Reshaping a nanobody against an ABM domain protein

The surface this nanobody covered in its starting model was a helical stretch and the loop and strand that follow it, on an ABM domain-containing protein from Hyphomicrobiales. All structures and binding outcomes here were computed, and none was measured.

Target: MQSKVIELVSFSLKPSADPGAFLSDNAAVEAFCRGQEGFVSRRLSRDDNGGWVDCVEWESMEAAQAAAKAIGKAEGVGPWLAAIDMDGLAMRHLTVQAAL

Starting nanobody: QVQLVESGGGLVQAGGSLRLSCAASGFDDEIYLEYWYRQAPGKEREWVAAIFDGFDRTEYADSVKGRFTISRDNAKNTVYLQMNSLKPEDTAVYYCYVWSGGPYWGQGTQVTVSA

Modelled complex:
């Protein structure tokens, strides 16, 4: 059985971006994730300082990596991606070692 | 081995033009998310332009709209930034950035705009 993977992405939005519009545009990313093979769950969170974390669970490393490459052409996600400042964006793929 | 190599920077008078290139090599898949950033002395790096090939879409920072154009030559796997009507405020190191399953940065090319 393949180990599950956590994809942890941290980022800020561009200064010109509206966080409310970003959350509204997120519906397209939800649709993308649900259509991806191996998707398990997702939590998009923010802190008090304008930091965001997108935490996604995948059934496998292969699923996580495929999704990370495919999102750039996913229908409807353009506005959501356009709001993100890629400077300072960090992504980690973490193999789950223990879960409840 | 993945590489991004920027070129085309230099010294130009205000009002002039430059075209920057970013040649990508070693990527396993097509590149769909490509960006230009810049960093002026003593400032944080800031976004300039983006091209989303998968969406046939371009985006620009307000400070460069109407003056800069991002484009891509898929055959050469190269993205361009055409910079027209340059101002001294455009002086910066310009960085190419691509997203391909993760973040990749180039080393940067210097643009200096004299008054």
């Amino acid at each position: 059985m393949q180990s599950k993977v956590i994809e942890l992405v941290s980022f800020s939005l561009k200064p010109s971006a509206d966080p409310g519009a970003f959350l509204s545009d997120n519906a397209a990313v939800e649709a993308f994730c649900r259509g991806q093979e191996g998707f398990v769950s997702r939590r998009l969170s923010r802190d008090d300082n304008g930091g965001w974390v997108d935490c996604v669970e995948w059934e496998s490393m292969e699923a996580a990596q495929a999704a990370a490459k495919a999102i750039g052409k996913a229908e409807g996600v353009g506005p959501w991606l356009a709001a993100i400042d890629m400077d300072g964006l960090a992504m980690r793929h973490l193999t789950v070692q223990a879960a409840l | 081995q993945v590489q991004l190599v920027e070129s085309g920077g230099g010294l130009v008078q205000a009002g002039g033009s430059l075209r920057l290139s970013c040649a990508a090599s070693g990527f396993d898949d097509e590149i769909y998310l490509e960006y230009w950033y810049r960093q002026a002395p003593g400032k944080e790096r800031e976004w300039v332009a983006a091209i989303f090939d998968g969406f046939d879409r371009t985006e620009y920072a307000d400070s460069v709209k109407g003056r800069f154009t991002i484009s891509r030559d898929n055959a050469k796997n190269t993205v361009y930034l055409q910079m027209n009507s340059l101002k001294p405020e455009d002086t910066a190191v310009y960085y190419c950035y691509v997203w391909s399953g993760g973040p990749y940065w180039g080393q940067g090319t210097q643009v200096t705009v004299s008054a």

Numbering runs sequentially along each chain, without an antibody scheme. The nanobody's CDR1 and CDR2 loops lay along the target from Lys69 to Ala82, CDR3 reached Leu89 and Met91, and the framework met Lys14 and Asp85 through Asp87. Each candidate was made from, and compared with, the best design so far, called the reference.

The first candidate carried Gly102→Pro in CDR3, where the glycine had grazed the target's Met91. Put simply, the swap made the binder stick much less tightly in the prediction. The pose shifted, and the binder's Trp99 lost its hydrogen bond to the backbone of target Ala68. Proline probably restricted a loop that needed glycine's freedom.

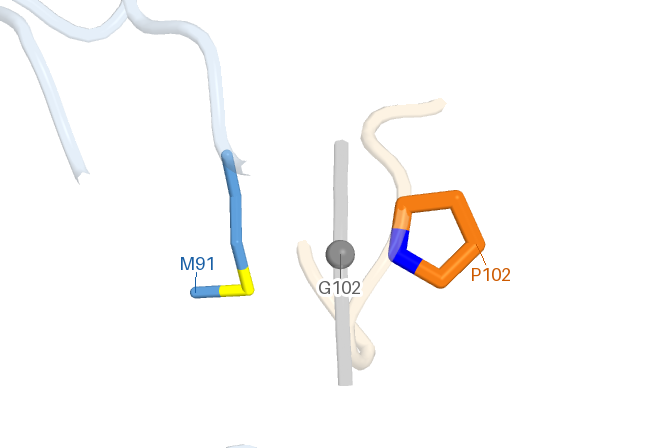
Gly102→Pro near target Met91, with the old side chain gray, the new one orange and target residues blue, as in all close-ups. The close-ups each come from a single predicted structure, whose polar contacts are dashed; some don't hold up in repeat predictions, and the text doesn't count them.

Gly101→Met replaced the neighboring glycine, which had brushed the target's Ala68, Lys69 and Met91. Scored against the target, the variant showed a loss in predicted affinity. Methionine reached target Gln65 and Lys69, but Trp99's hydrogen bond disappeared again, suggesting that a side chain here disturbed the loop's fit.

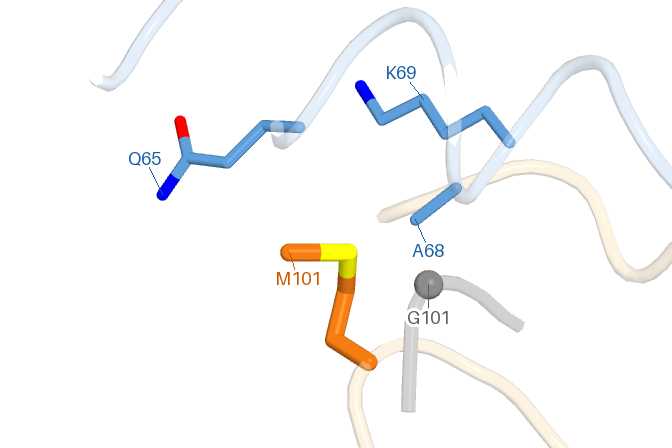
Gly101→Met with target Gln65, Ala68 and Lys69.

Gly101→Lys came paired with Phe55→Leu in CDR2, whose ring had rested on target Ala74, Val77 and Gly78. In this variant, the binder's modelled hold was far weaker. No reliable pose emerged, so contacts could not explain the loss.

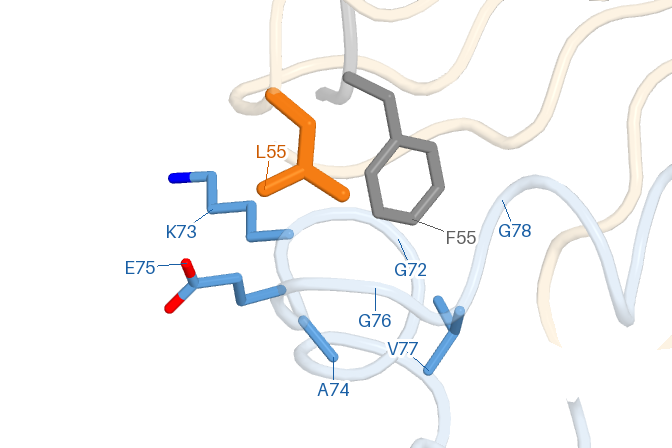
Phe55→Leu with target Gly72 through Gly78.

The next candidate combined Phe52→Ile, Gly54→Ser, Phe55→Ser and Gly101→Arg. Phe52 had touched target Ala82, while Gly54 had no regular partner. Predicted affinity worsened. Ile52 reached target Leu81 as well, but Ser55 lost the ring's contacts and Trp99 lost its hydrogen bond. Arg101 also sat near the target's Lys69, where like charges may have repelled.

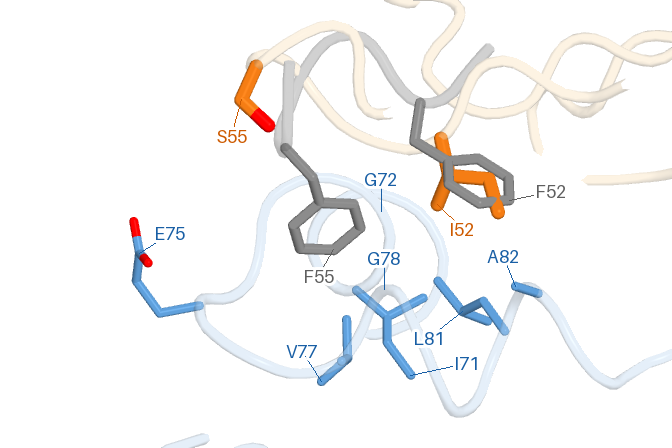
Phe52→Ile and Phe55→Ser with target Gly72, Val77, Gly78, Leu81 and Ala82.

Tyr35→Glu, Phe55→Leu, Arg57→Ser and Gly101→Leu followed. Tyr35 had leaned on target Met86, and Arg57 on Pro79. Together, the swaps made the binder stick far less tightly in the model. The complex could not be placed with confidence, leaving the cause open.

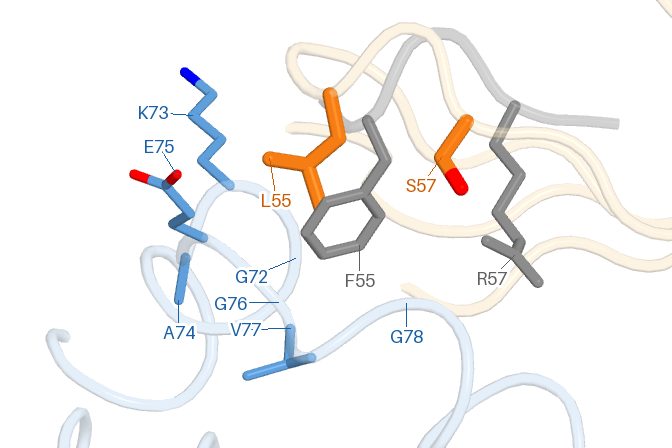
Phe55→Leu and Arg57→Ser with target Gly72 through Gly78.

Phe55→Tyr and Gly101→Val revisited the ring beside target Val77 and the glycine beside Ala68. This variant registered a loss in computed affinity. Valine met target Gln65 and Lys69, while tyrosine made no lasting contact. Every replacement of Gly101 had now accompanied a loss, hinting that the position suited glycine, although only methionine was tested alone.

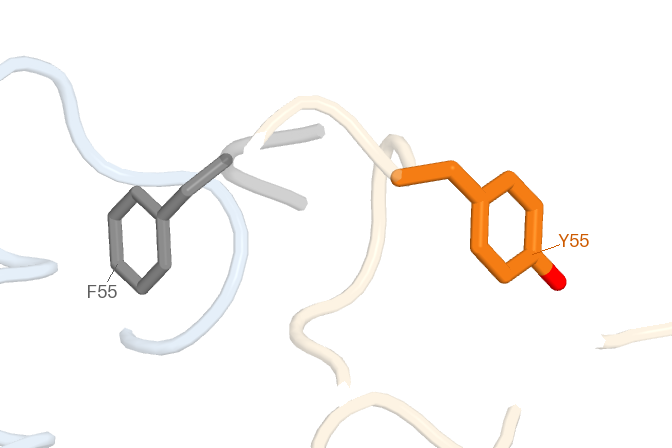
Phe55→Tyr, with the old binder laid onto the new pose and no target residue close enough to draw.

Trp99→Phe changed the CDR3 ring that had touched target Leu89 and Met91 and hydrogen-bonded to Ala68. The binder's predicted hold was much stronger, and this became the reference. Phenylalanine kept both hydrophobic contacts. It could not donate tryptophan's hydrogen bond, but the backbone of binder Gly101 now bonded to that of Ala68. The smaller ring probably let the loop settle closer.

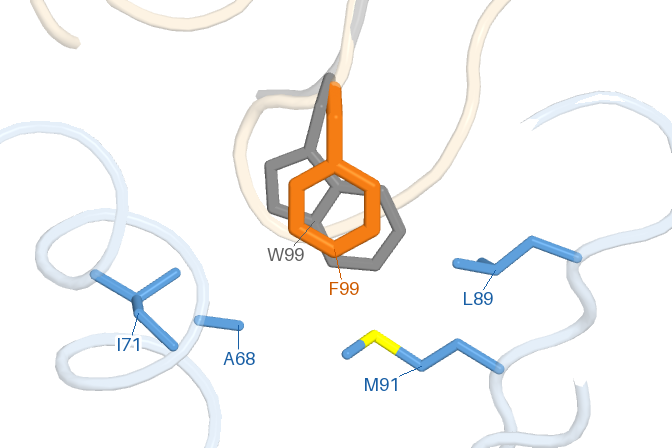
Trp99→Phe with target Ala68, Ile71, Leu89 and Met91.

Next came Asp53→Thr and Ser100→Tyr. The aspartate had no steady partner, and the serine had skimmed target Ala68 and Lys69. Modelled affinity improved, and both swaps were carried forward. Tyr100 lay against Lys69, while Thr53 made no stable contact. An aromatic ring suits lysine's long carbon chain, making tyrosine the likelier contributor, though neither swap was isolated.

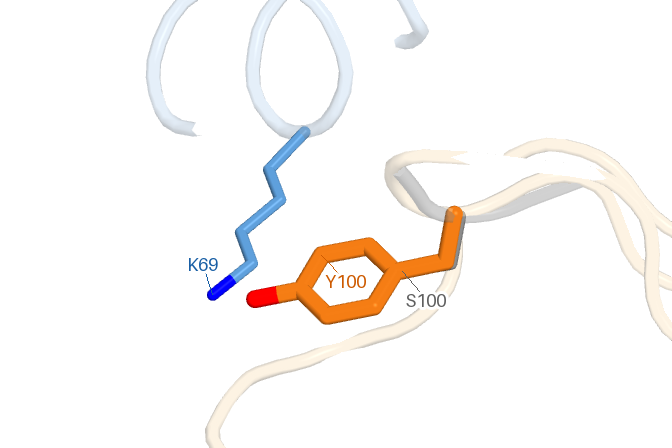
Ser100→Tyr with target Lys69.

Tyr32→Gly, Phe52→Ile, Phe55→Asp and Thr58→Ile were tried together. In the reference, Tyr32 had covered target Gly72 and Lys73, Phe52 had met Leu81 and Ala82, and Phe55 had spread across Gly72, Lys73, Val77, Gly78 and Leu81. Thr58 had no consistent contact. Put simply, the set made the binder stick more tightly in the prediction, and it became the reference.

Asp55 hydrogen-bonded to the backbone of target Gly76, Val77 and Gly78, plausibly capping the start of a helix, where exposed amide groups welcome a carboxylate. Ile52 kept the ring's partners, Gly32 barely reached the target, and Ile58 stayed clear. The binder's Asp29 gained a salt bridge to Lys73 and its Glu30 a backbone hydrogen bond there, perhaps using room vacated by Tyr32. The credit belonged to the set.

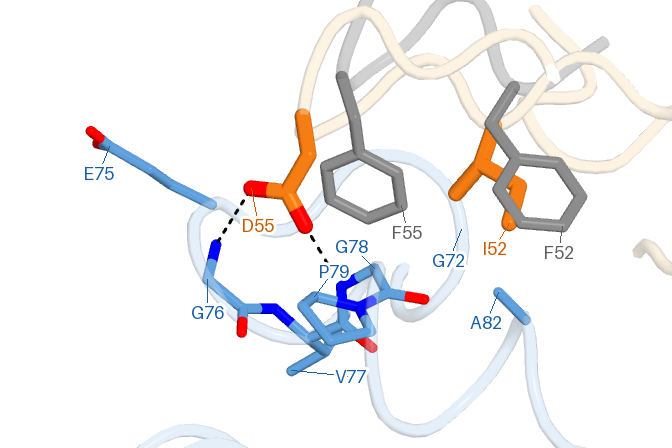
Phe55→Asp and Phe52→Ile with target Gly72, Glu75 through Pro79, and Ala82.

Another candidate carried Leu33→Ile, Gly54→Ile, Asp55→Trp and Glu59→Phe. Leu33 had touched target Gly72 and Leu81, Gly54 had bonded backbone to backbone with Gly72, Asp55 had held the Gly76 turn, and Glu59 had grazed Lys14 and Ala82. The result was a large loss in predicted affinity. No trustworthy pose formed, though bulky groups at 54 and 55 may have crowded a close backbone fit.

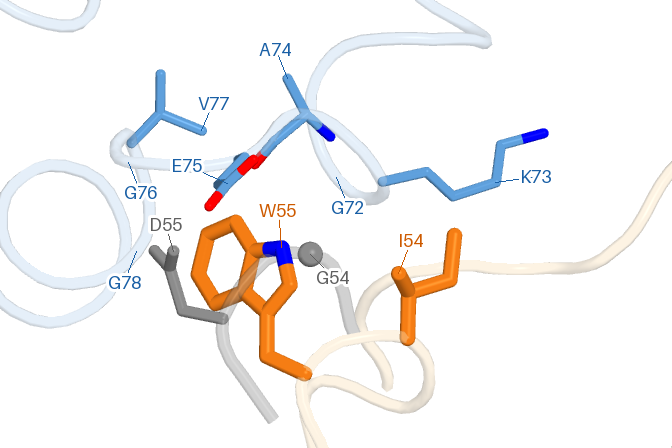
Asp55→Trp and Gly54→Ile with target Gly72 through Gly78, the variant laid onto the earlier pose.

Ile52→Phe, Gly54→Lys, Asp55→Gly and Tyr100→Ser altered the residues facing target Leu81, Gly72, the Gly76 turn and Lys69, respectively. The binder's computed hold was weaker. Phe52 added a contact with Gly78, but positions 54 and 55 lost their hydrogen bonds, Ser100 only brushed the target, and binder Glu30 released Lys73. Those losses probably outweighed the added contact.

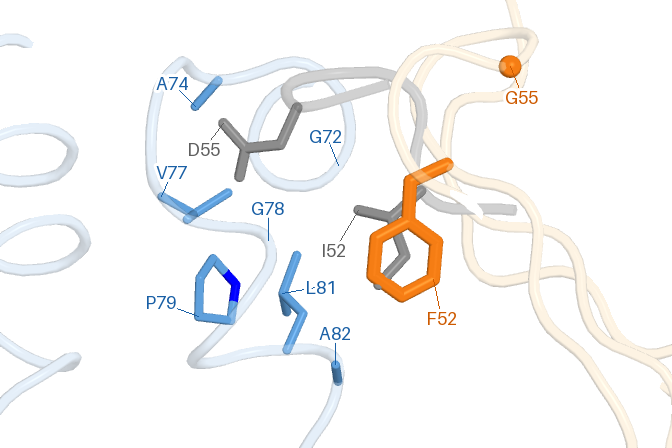
Ile52→Phe and Asp55→Gly with target Gly72, Val77, Gly78, Leu81 and Ala82.

Arg57→Tyr replaced a side chain that had lain over target Gly78 and Pro79. Predicted affinity worsened. Tyrosine kept both partners and added Ala82, and other contacts appeared nearby, while binder Asp55 loosened against Gly78 and Glu30 against Lys73. The contacts did not clearly explain the result.

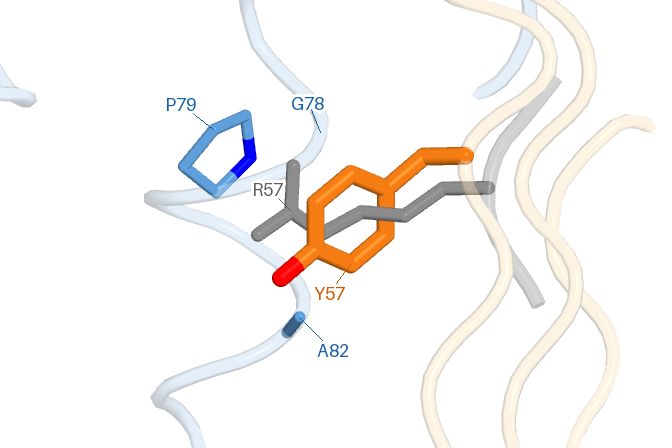
Arg57→Tyr with target Gly78, Pro79 and Ala82.

Arg57→Asn, Glu59→Asp, Tyr97→Lys and Tyr100→Arg changed residues beside target Pro79, Lys14, Met86 and Lys69, respectively. These swaps made the binder stick much less tightly in the model. There was no dependable pose to inspect, but positive charges would seem poor partners for oily Met86 and positive Lys69.

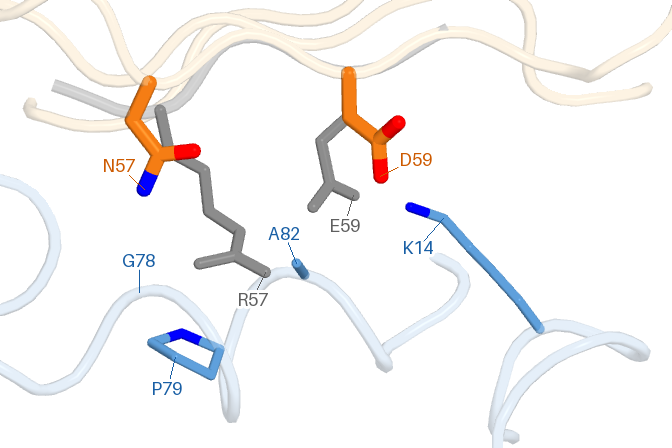
Arg57→Asn and Glu59→Asp with target Lys14, Gly78, Pro79 and Ala82, the variant laid onto the earlier pose.

Gly32→Tyr, Ile52→Phe, Gly54→Arg and Tyr100→His involved residues next to target Lys73, Leu81, Gly72 and Lys69, respectively. Scored against the target, the variant showed essentially no change in predicted affinity, and the reference stayed. Tyr32 regained its contacts, Arg54 bonded to the Lys73 backbone, and His100 still met Lys69. Binder Glu30 let go of Lys73 and Asp55 lost its bond to Gly76, so gains and losses may have cancelled.

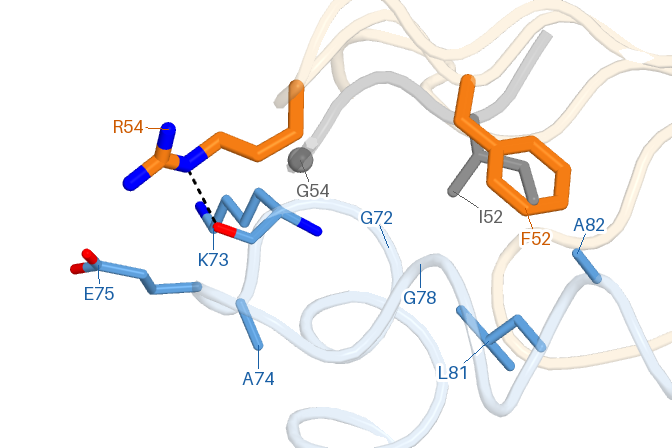
Ile52→Phe and Gly54→Arg with target Gly72, Lys73, Gly78, Leu81 and Ala82.

Leu33→Pro, Tyr35→Leu, Arg57→Ile and Tyr100→Trp replaced the partners of target Leu81, Met86, Pro79 and Lys69. The binder's expected hold was far weaker. Pro33 fell out of contact, Trp100 moved to target Ile71, Leu81 and Met91, and framework Tyr37 lost its hydrogen bond to target Asp85. The interface seemed to have rearranged, with no single swap identifiable as the cause.

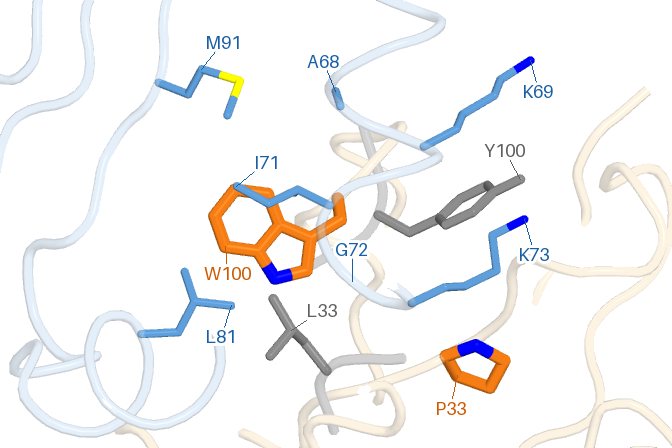
Tyr100→Trp and Leu33→Pro with target Lys69, Ile71, Gly72, Leu81 and Met91.

Asp28→Asn and Tyr35→Val changed an acid that had formed a salt bridge with target Lys69 and the ring against Met86. Computed affinity worsened. Neither new residue kept a contact, and binder Leu33 moved from Gly72 and Leu81 to Met86. Asparagine lacked the charge and valine probably lacked the reach.

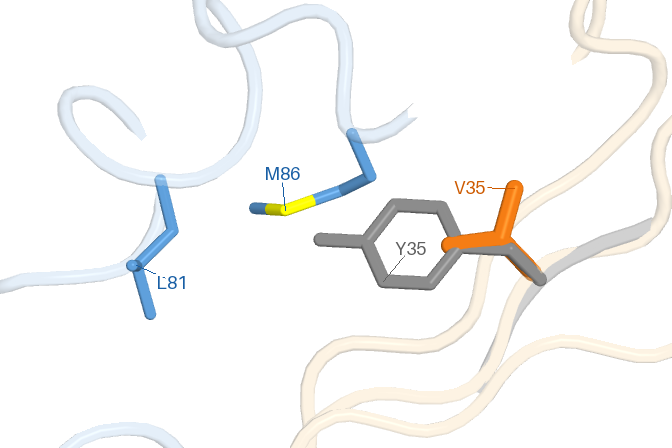
Tyr35→Val with target Leu81 and Met86.

The best design overall combined Tyr32→Gly, Phe52→Ile, Asp53→Thr, Phe55→Asp, Thr58→Ile, Trp99→Phe and Ser100→Tyr. It had a confidently modelled interface and was predicted to bind much better than the start.

Final nanobody: QVQLVESGGGLVQAGGSLRLSCAASGFDDEIGLEYWYRQAPGKEREWVAAIITGDDRIEYADSVKGRFTISRDNAKNTVYLQMNSLKPEDTAVYYCYVFYGGPYWGQGTQVTVSA

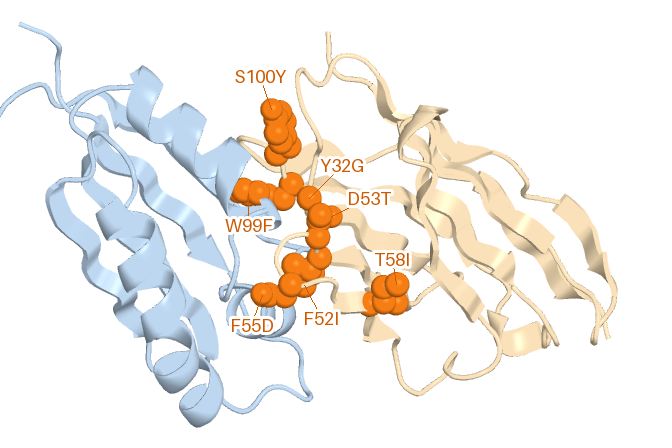
The whole final complex, with the target pale blue, the binder pale orange and side chains differing from the start as orange spheres.

On this target, the predictions favored phenylalanine at binder position 99 against Leu89 and Met91, with glycines at 101 and 102 beside it. They favored arginine over tyrosine at 57, across Pro79. With less certainty, because the swaps came in groups, they favored aspartate at 55 for the exposed backbone of Gly76 through Gly78, tyrosine at 100 against Lys69, and acids at 28 through 30 facing Lys69 and Lys73.

The preferred models also placed hydrophobic residues at 33 and 52 against the target's Leu81 and tyrosines at 35 and 97 against Met86. Framework Tyr37, Arg45 and Trp105 surrounded target Asp87, though they were never varied. The predictions argued against side chains at 101, proline at 102, shortening Tyr35 and placing positive CDR3 residues beside Lys69.